Engineer: The target is a phage tail protein from Mucilaginibacter sp., possibly a single domain of it: MNPYIGEIRMTAFDYAPKFWLTCNGMELNIREFNELYEVIGTTYGGDGKETFRLPDLSGRVPIHYGQGEGLSNYPMNQVTGSEFATLHTNTGKPAEGAVYTNETETGLINIQPALAVNFIIATFGAKHYK

The starting binder is an antibody Fv, with heavy and light variable domains: VH: EVQLVQSGPELKKPGASVKVSCKASGYSFTEFIINWVRQAPGQGLEWMGWIQTYTGTPTYADDFKGRFVFSLDTSVSTAYLQISSLKAEDTAVYYCERESPISNWGQGTLVTVSS VL: DIQVTQSPSSLSASVGDRVTITCITSTDVDFYLNWYQQKPGKVPKLLISGASRLVPGVPSRFSGSGSGTDFTLTISSLQPEDVATYYCLQFNEDHDTFGQGTKVEIK

Predicted starting complex, target first:
């Protein structure tokens, strides 16, 4: 099945094949990639006049956008989470004067076991009809 | 601005070798493949193959397996076409092309093979 | 390799005429077919990408249609600067194939 323009896939190889680009936030020229721009616009950045950007999944886990029952709302391109959790007071500031089991450290490792793979986006393919 | 600048014309004898260069600028060289295309005098375009610029892996059209070698030097953003054991029928203009939605072509390199 | 048959091999038309060039592939190439223009003494230039996408900067009198095995390039109103040889290229798999070309001239 031919991909839709703007479709994202995971691959085990570290390059993008013909008609794909790596989801590394690269800035593209709208005139050159006008069909991809019609699909994703400036959702992931760019000035919307001459440039736009690809999604940047470097070091990030994709999630479905929107709001699940009992969950936060995650609009498209929402970047969230951090590699370290910082303990905060109820005012949102980092905890002051707290002593943690690893002593003066104010952050905890927040990375789940993970395996890095490549994410690629199609720059050529079937058009969308909304 | 994307540019592909090829080396100058070559005049060779049958049996010699030639190496055509294609220097790219204005874009991230390893993100786009390079095609090689041949056009003999008065003839049509003939696809020779392509090279994956990230991996250096070439793919050759059936008629170009053997004497034709694609290679790269990514440190200078340059693709190469080497032709060994030149024959008179290798006389042609050789183009490099950056494969993209707008397609960018080098100016072509005339290789003339004559006794 | 996939065979590509382009027709006609040459044509002659008057300024303002509608010109149609066809390419037929030996197997289904979906929409993976490009059209190129090569003016005399010039390098080739992409006109139509993916059967029907007009490349930015190409005059709107050019259009492409078709999918699968049958493809058409149309020039709605031929202009003097359109004198050139036109090529289709299938690129459905790892091996591409050019059509043999169509030379377009003005009467």
């Amino acid at each position: 099945m031919n991909p839709y323009i703007g479709e994202i896939r995971m691959t085990a190889f570290d390059y993008a094949p013909k008609f794909w680009l790596t989801c590394n936030g690269m800035e593209l020229n709208i005139r050159e990639f006008n069909e991809l721009y019609e699909v994703i616009g400036t959702t992931y950045g760019g000035d919307g006049k001459e440039t736009f950007r690809l999604p940047d999944l470097s070091g990030r886990v994709p999630i479905h956008y929107g709001q699940g029952e009992g969950l936060s709302n995650y609009p498209m391109n929402q970047v969230t989470g951090s590699e370290f959790a910082t303990l905060h007071t109820n005012t949102g500031k980092p905890a002051e004067g707290a002593v943690y089991t690893n002593e003066t450290e104010t952050g905890l490792i927040n990375i789940q076991p993970a395996l890095a793979v490549n994410f690629i986006i199609a720059t050529f393919g079937a058009k969308h009809y909304k | 601005e994307v540019q592909l600048v090829q080396s100058g014309p070559e005049l060779k004898k049958p049996g010699a070798s030639v190496k055509v260069s294609c220097k790219a600028s204005g874009y991230s060289f390893t993100e786009f493949i390079i095609n090689w295309v041949r056009q003999a005098p008065g003839q049509g375009l003939e696809w020779m193959g392509w090279i994956q610029t990230y991996t250096g892996t070439p793919t050759y059209a059936d008629d170009f397996k053997g004497r034709f070698v694609f290679s790269l030097d990514t440190s200078v953003s340059t693709a190469y076409l080497q032709i060994s054991s030149l024959k008179a029928e290798d006389t042609a203009v050789y183009y490099c092309e950056r494969e993209s939605p707008i397609s960018n072509w080098g100016q072509g390199t005339l290789v003339t093979v004559s006794s | 390799d996939i065979q590509v048959t382009q027709s006609p091999s040459s044509l002659s038309a008057s300024v303002g005429d509608r010109v149609t060039i066809t390419c037929i592939t030996s197997t289904d190439v979906d929409f993976y077919l490009n059209w190129y223009q090569q003016k005399p003494g010039k390098v080739p230039k992409l006109l139509i990408s993916g059967a029907s996408r007009l490349v930015p900067g190409v005059p709107s009198r050019f259009s492409g249609s078709g999918s699968g095995t049958d493809f058409t390039l149309t020039i709605s109103s031929l202009q003097p600067e359109d004198v050139a040889t036109y090529y289709c290229l299938q690129f459905n798999e790892d091996h591409d194939t050019f059509g043999q070309g169509t030379k377009v001239e003005i009467k």

What does the site look like?

Analyst: It mixes nonpolar target residues, such as Y15, F19, M26, F33 and F124, with polar and charged ones, such as N2, K18, E32 and E35. Most lie in loops. Numbering runs sequentially along each chain, without an antibody scheme. Every structure and binding effect here is inferred by computation, and none is measured.

Engineer: Each variant is compared with the parent, the best design so far. How does light Y32->L + light P56->E fare?

Analyst: It comes out far behind in the prediction. In the parent, light Y32 in CDR-L1 hydrogen-bonds to target N2 and rests against N2 and F124, while light P56 in CDR-L2 meets target R31. Leucine cannot make that hydrogen bond, but the variant has no reliable placement, so the cause stays open. Neither swap is kept.

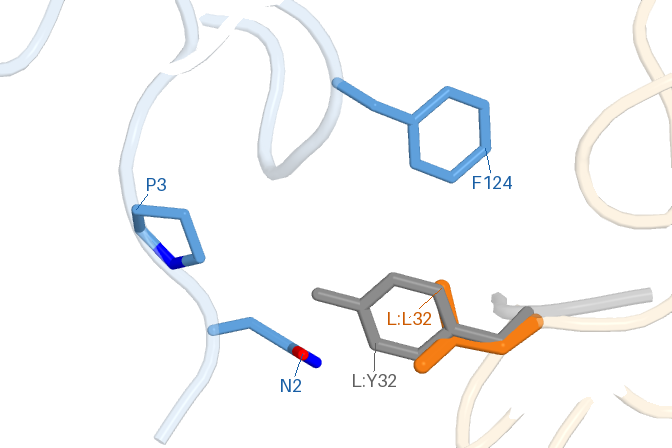
Light Y32->L near target N2, P3 and F124, with the old side chain gray, the new one orange and target residues blue. The close-ups each come from a single predicted structure, whose polar contacts are dashed; the text goes by what most predictions agree on, which may be fewer bonds.

Engineer: What about heavy E99->Y + heavy P101->V + light F31->G?

Analyst: That is a large predicted loss, and the parent stays. In CDR-H3, heavy E99 lies against target K18 and F19, and heavy P101 against target E32 and F33. Light F31 in CDR-L1 covers target N2, F124, G125 and A126. The variant's position is too uncertain to tell which contacts survive.

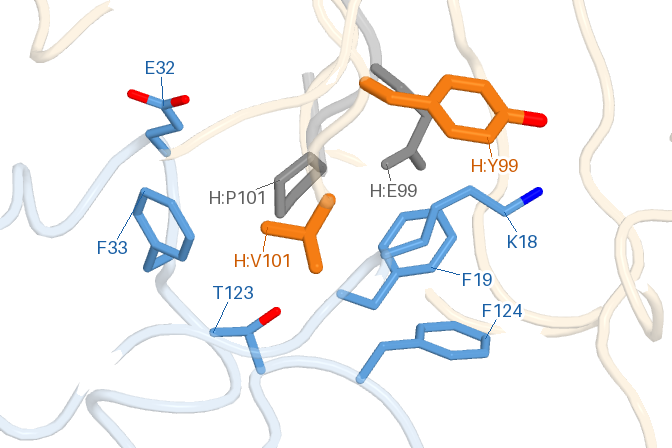
Heavy P101->V + heavy E99->Y among target K18, F19, E32, F33 and F124.

Engineer: And heavy Y54->M + heavy P101->L + light Y32->L?

Analyst: Predicted binding is about unchanged, so the parent stays. Heavy Y54 in CDR-H2 leans on target D14 and Y15, whereas methionine only grazes D14. Light L32 trades target N2 and F124 for F19. Heavy L101 leaves target E32, keeps F33 and reaches F19, T123 and F124. That wider nonpolar contact may offset the losses, though no swap is isolated.

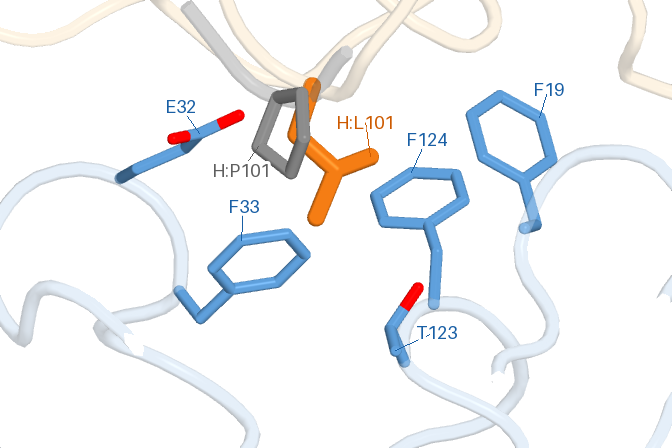
Heavy P101->L with target F19, E32, F33, T123 and F124.

Engineer: What happens with heavy Q52->V + heavy Y54->S + light R53->H?

Analyst: The calculation strongly disfavors it, and it is dropped. Heavy Q52 and Y54, both in CDR-H2, contact target Y15, and light R53 in CDR-L2 forms a salt bridge with target E35. Smaller side chains and a mostly neutral histidine could weaken both regions, but no dependable complex emerges to confirm that.

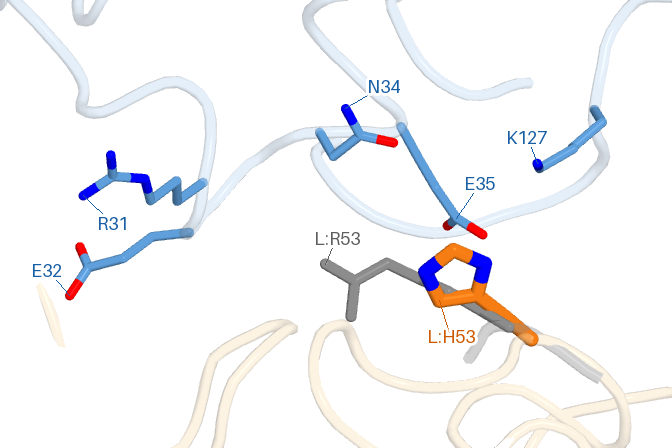
Light R53->H beside target R31, E32, N34, E35 and K127.

Engineer: How about heavy F32->W + heavy E99->M + light S49->M?

Analyst: Predicted binding is greatly reduced, so none carries forward. Heavy F32 in CDR-H1 sits against target L21 and F33, heavy E99 meets target K18 and F19, and light S49 in the framework skims target F124. Tryptophan or the longer framework side chain might crowd the interface, although the new contacts cannot be assigned.

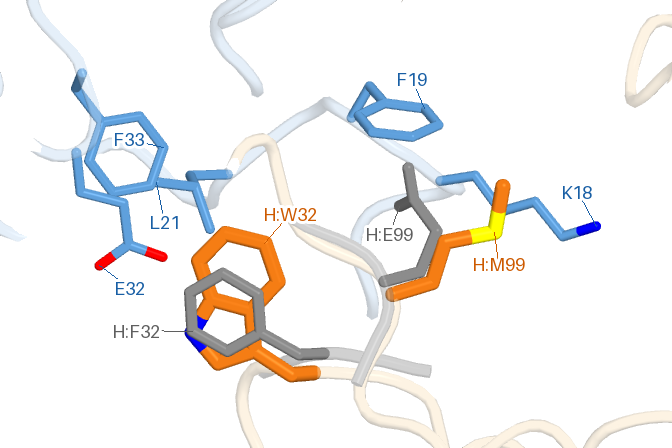
Heavy F32->W + heavy E99->M near target K18, F19, L21 and F33.

Engineer: What does heavy Y54->D + heavy T55->I + light G50->N do?

Analyst: It is predicted to impair binding severely and is set aside. Heavy Y54 and T55 in CDR-H2 both touch target Y15, while light G50 in CDR-L2 just reaches target F124. An aspartate near target D14 could be repelled, but that is conjecture without a trustworthy model of the variant's complex.

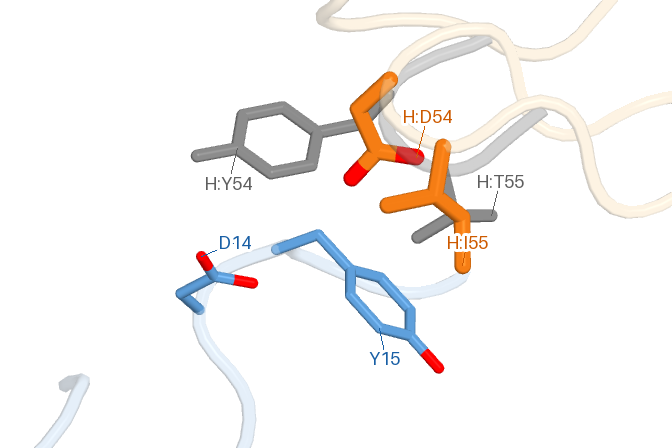
Heavy Y54->D + heavy T55->I, overlaid on the parent's pose, beside target D14 and Y15.

Engineer: And heavy E31->F + heavy I33->D + heavy E99->F?

Analyst: The prediction puts it far behind, leaving the parent in place. In CDR-H1, heavy E31 contacts target M26 and heavy I33 lies along target K18, which heavy E99 also touches. Aspartate might seem a natural partner for lysine, but it sacrifices a nonpolar surface suited to lysine's carbon chain. The variant's docking is uncertain, so no single swap can be blamed.

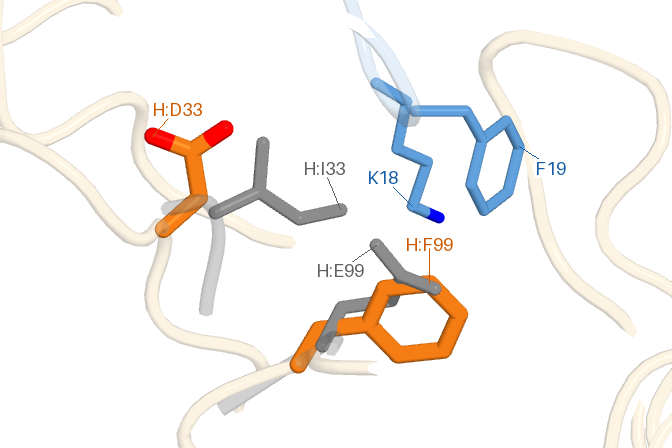
Heavy E99->F + heavy I33->D next to target K18 and F19.

Engineer: How does heavy E31->Q + light F31->S + light F91->H compare?

Analyst: It is disfavored by the calculation and not kept. Heavy Q31 still meets target M26, and light H91 in CDR-L3 retains the phenylalanine's contacts with target F19 and F124. Light S31 shrinks a broad contact to a faint touch on target F124. Serine may be too short, or histidine too polar for those rings.

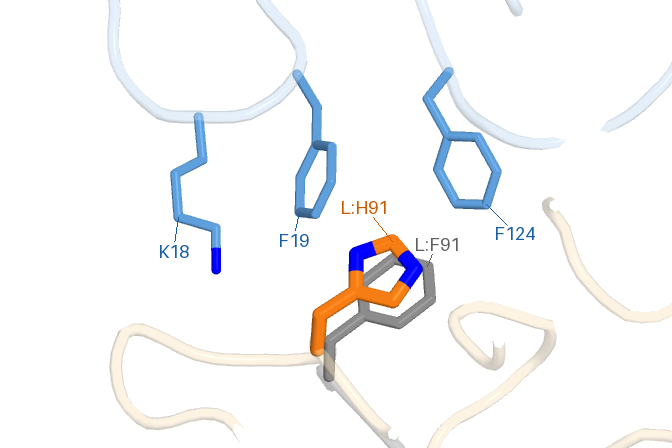
Light F91->H with target K18, F19 and F124.

Engineer: What about heavy T55->L + light D30->P?

Analyst: Predicted binding is reduced, and the parent stands. Heavy L55 contacts target Y15 as threonine does. Light D30 in CDR-L1 hydrogen-bonds to target N2, which proline only brushes. The missing bond or a constrained loop could account for the result.

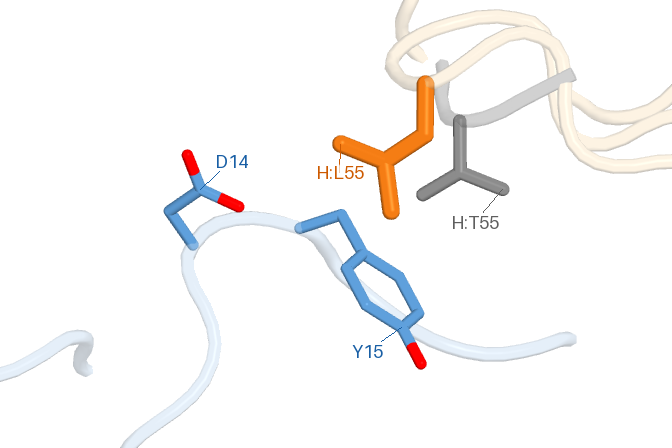
Heavy T55->L beside target D14 and Y15.

Engineer: And heavy E31->G + light Y32->S?

Analyst: A large predicted loss rules that pair out. Glycine removes the side chain that meets target M26, and serine removes the ring that spans target N2 and F124. Serine has a hydroxyl, but may lack the reach for tyrosine's hydrogen bond. No clear bound arrangement is available to check this.

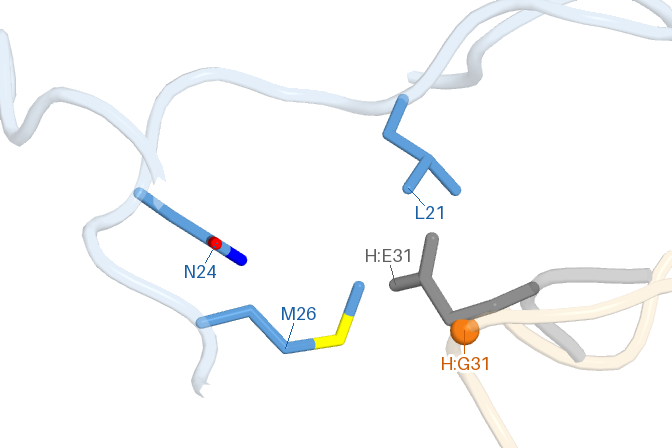
Heavy E31->G near target L21, N24 and M26.

Engineer: What comes of heavy I102->D + light D30->M + light F91->Y?

Analyst: It is strongly disfavored by the calculation and discarded. Heavy I102 in CDR-H3 rests on target E32, so aspartate could bring like charges together. Methionine gives up light D30's hydrogen-bonding group for target N2, and tyrosine adds a hydroxyl near target F19 and F124. Each is only a possible cause, since the variant cannot be placed reliably.

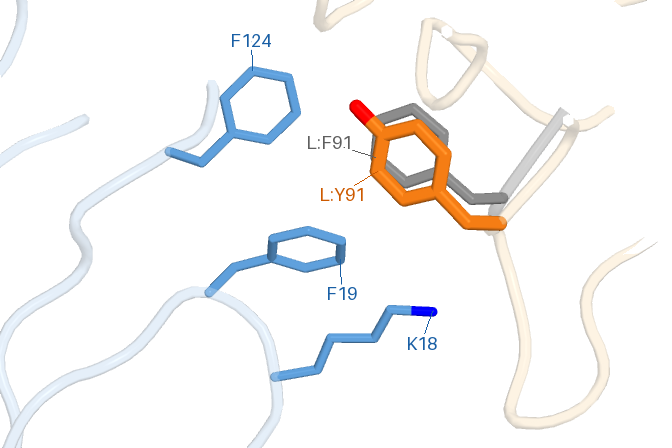
Light F91->Y among target K18, F19 and F124.

Engineer: How about heavy Y54->K + light F31->N?

Analyst: It comes out ahead in the prediction and becomes the parent. Heavy K54 keeps target Y15 but loses contact with D14, and light N31 narrows the phenylalanine's footprint to target F124. Elsewhere, light D30 settles against target N2, and light R53 loses its salt bridge to target E35. These contacts do not readily explain the gain. Lysine may suit the nearby negative charge of D14, but neither swap is tested alone.

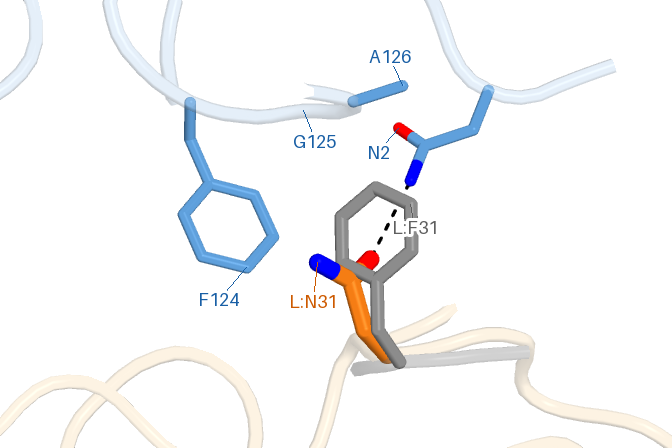
Light F31->N with target N2, F124, G125 and A126.

Engineer: What happens with heavy E31->V + heavy E99->M + light N92->D?

Analyst: Predicted binding is improved, and all three join the parent. Heavy V31 contacts target M26 and heavy M99 contacts target F19, just as the glutamates do in the preceding design. Light position 92 in CDR-L3 has no persistent contact either way. Nonpolar side chains plausibly suit those partners better than acids do. Still, heavy E99->M also appears in an earlier variant that falls far behind, so the accompanying swaps seem to matter.

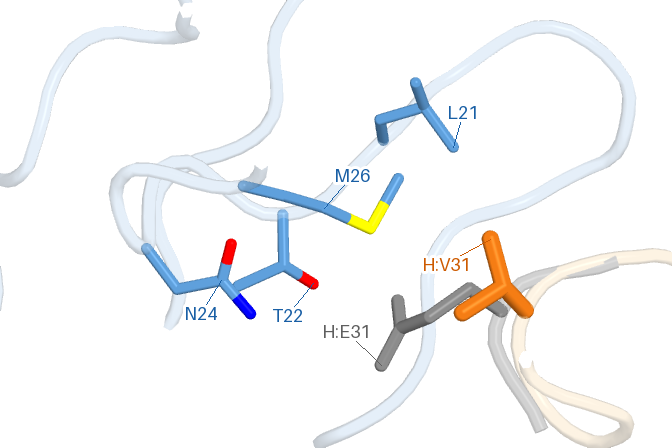
Heavy E31->V beside target L21, T22, N24 and M26.

Engineer: And light N31->M + light E93->Y?

Analyst: The result is a large predicted loss, so neither stays. In the current parent, light N31 hydrogen-bonds to target N2 and the backbone of G125. Methionine touches target F124 and G125 without those bonds. Light E93 in CDR-L3 grazes target K18, while tyrosine finds no lasting partner. Hydrogen bonds also vanish from heavy S100 to target E32, and from light R53 to target N34 and the E32 backbone, suggesting a wider shift.

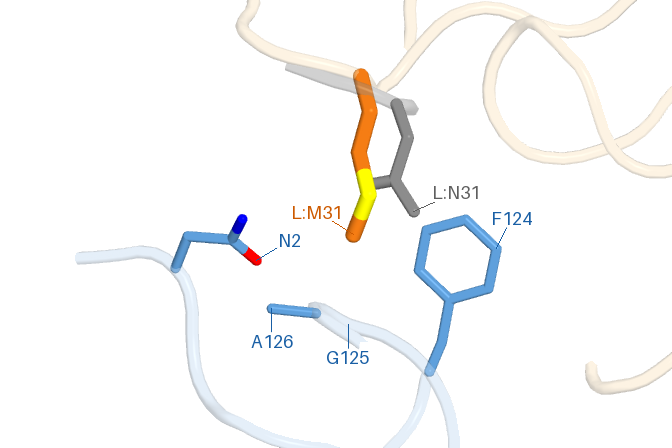
Light N31->M near target N2, F124, G125 and A126.

Engineer: How does heavy V31->A + heavy F32->L + heavy S100->Q fare?

Analyst: It falls behind in the prediction and is dropped. Heavy A31 keeps target M26, and heavy L32 keeps target F33 while adding L21. In CDR-H3, heavy Q100 exchanges serine's hydrogen bond to target E32 for contact with K18 and F19. Heavy P101 loses target E32 and gains F124, and light R53 loses its bonds to target E32 and N34. The added packing apparently fails to repay the lost polar contacts.

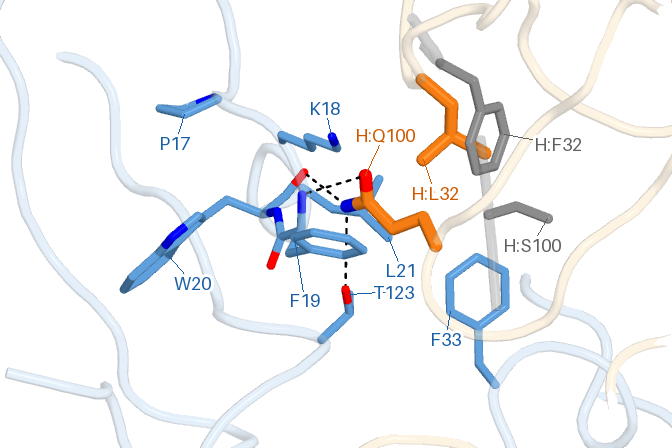
Heavy S100->Q + heavy F32->L with target residues including K18, F19, L21 and F33.

Engineer: What about light S49->E + light F91->G + light D96->E?

Analyst: Predicted binding is sharply reduced, and the parent remains. Light E49 reaches target F124, where serine has no stable contact, and light E96 in CDR-L3 preserves the salt bridge to target K18. But light G91 only skims target K18 and F19, whereas phenylalanine presses against F19 and F124. Light Y32 gains target F19, while heavy S100, heavy P101 and light R53 lose interactions with target E32. Removing the ring may unsettle the interface, though the other swaps could contribute.

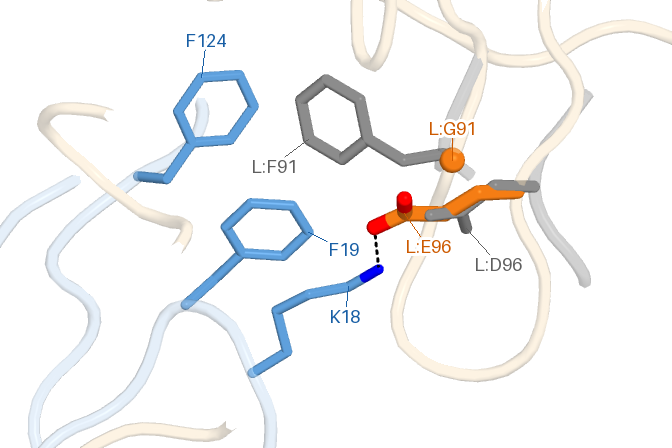
Light F91->G + light D96->E beside target K18, F19 and F124.

Engineer: And heavy F32->K + heavy M99->G + light R53->Y?

Analyst: The calculation heavily disfavors it, so it is not kept. The swaps put a charge where heavy F32 meets target F33, remove the side chain against target F19, and replace the arginine bonded to target N34 and the E32 backbone. Any could hurt, but the variant's geometry is too doubtful to say which.

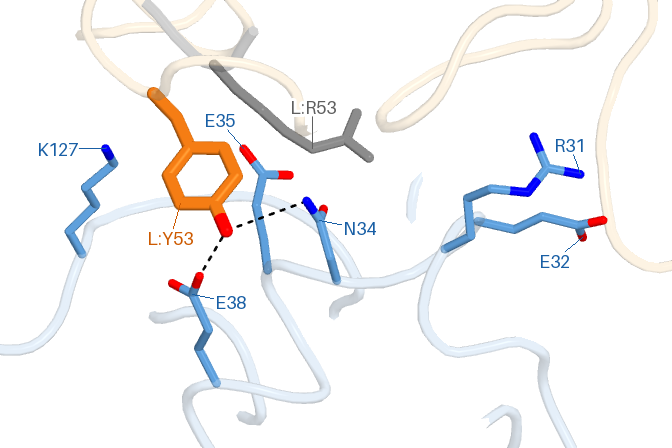
Light R53->Y near target residues including R31, E32, N34 and E35.

Engineer: Which design is best overall?

Analyst: It carries heavy E31->V + heavy Y54->K + heavy E99->M + light F31->N + light N92->D. It comes out far ahead of the start in the prediction, with moderate confidence in its modelled interface. Its sequence is: VH: EVQLVQSGPELKKPGASVKVSCKASGYSFTVFIINWVRQAPGQGLEWMGWIQTKTGTPTYADDFKGRFVFSLDTSVSTAYLQISSLKAEDTAVYYCERMSPISNWGQGTLVTVSS VL: DIQVTQSPSSLSASVGDRVTITCITSTDVDNYLNWYQQKPGKVPKLLISGASRLVPGVPSRFSGSGSGTDFTLTISSLQPEDVATYYCLQFDEDHDTFGQGTKVEIK

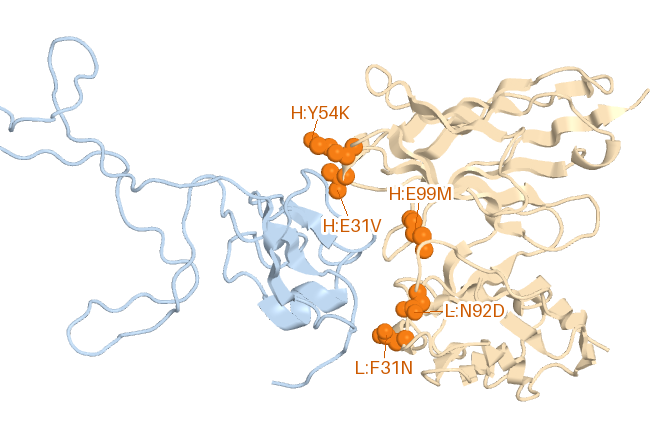
The whole final complex, with the target pale blue, the binder pale orange and side chains that differ from the start as orange spheres.

Engineer: What does this target want from a binder?

Analyst: The predictions favor nonpolar side chains on its nonpolar patches: heavy V31 on target M26, heavy F32 and P101 on target F33, heavy M99 on target F19, and light F91 on target F19 and F124.

They also favor well-placed polar partners. Heavy R98 forms a salt bridge with target E32, and heavy S100 hydrogen-bonds to it. Light R53 bonds to target N34 and the E32 backbone, and light N31 and Y32 to target N2. Light D96 pairs with target K18 as heavy I33 lies alongside, and heavy Q52, K54 and T55 gather around target Y15.

Because the swaps come in groups, these preferences are inferences. The predictions favor avoiding glycine in place of contacting side chains, new acids near target D14 or E32, and extra packing at the expense of the hydrogen bonds around target E32.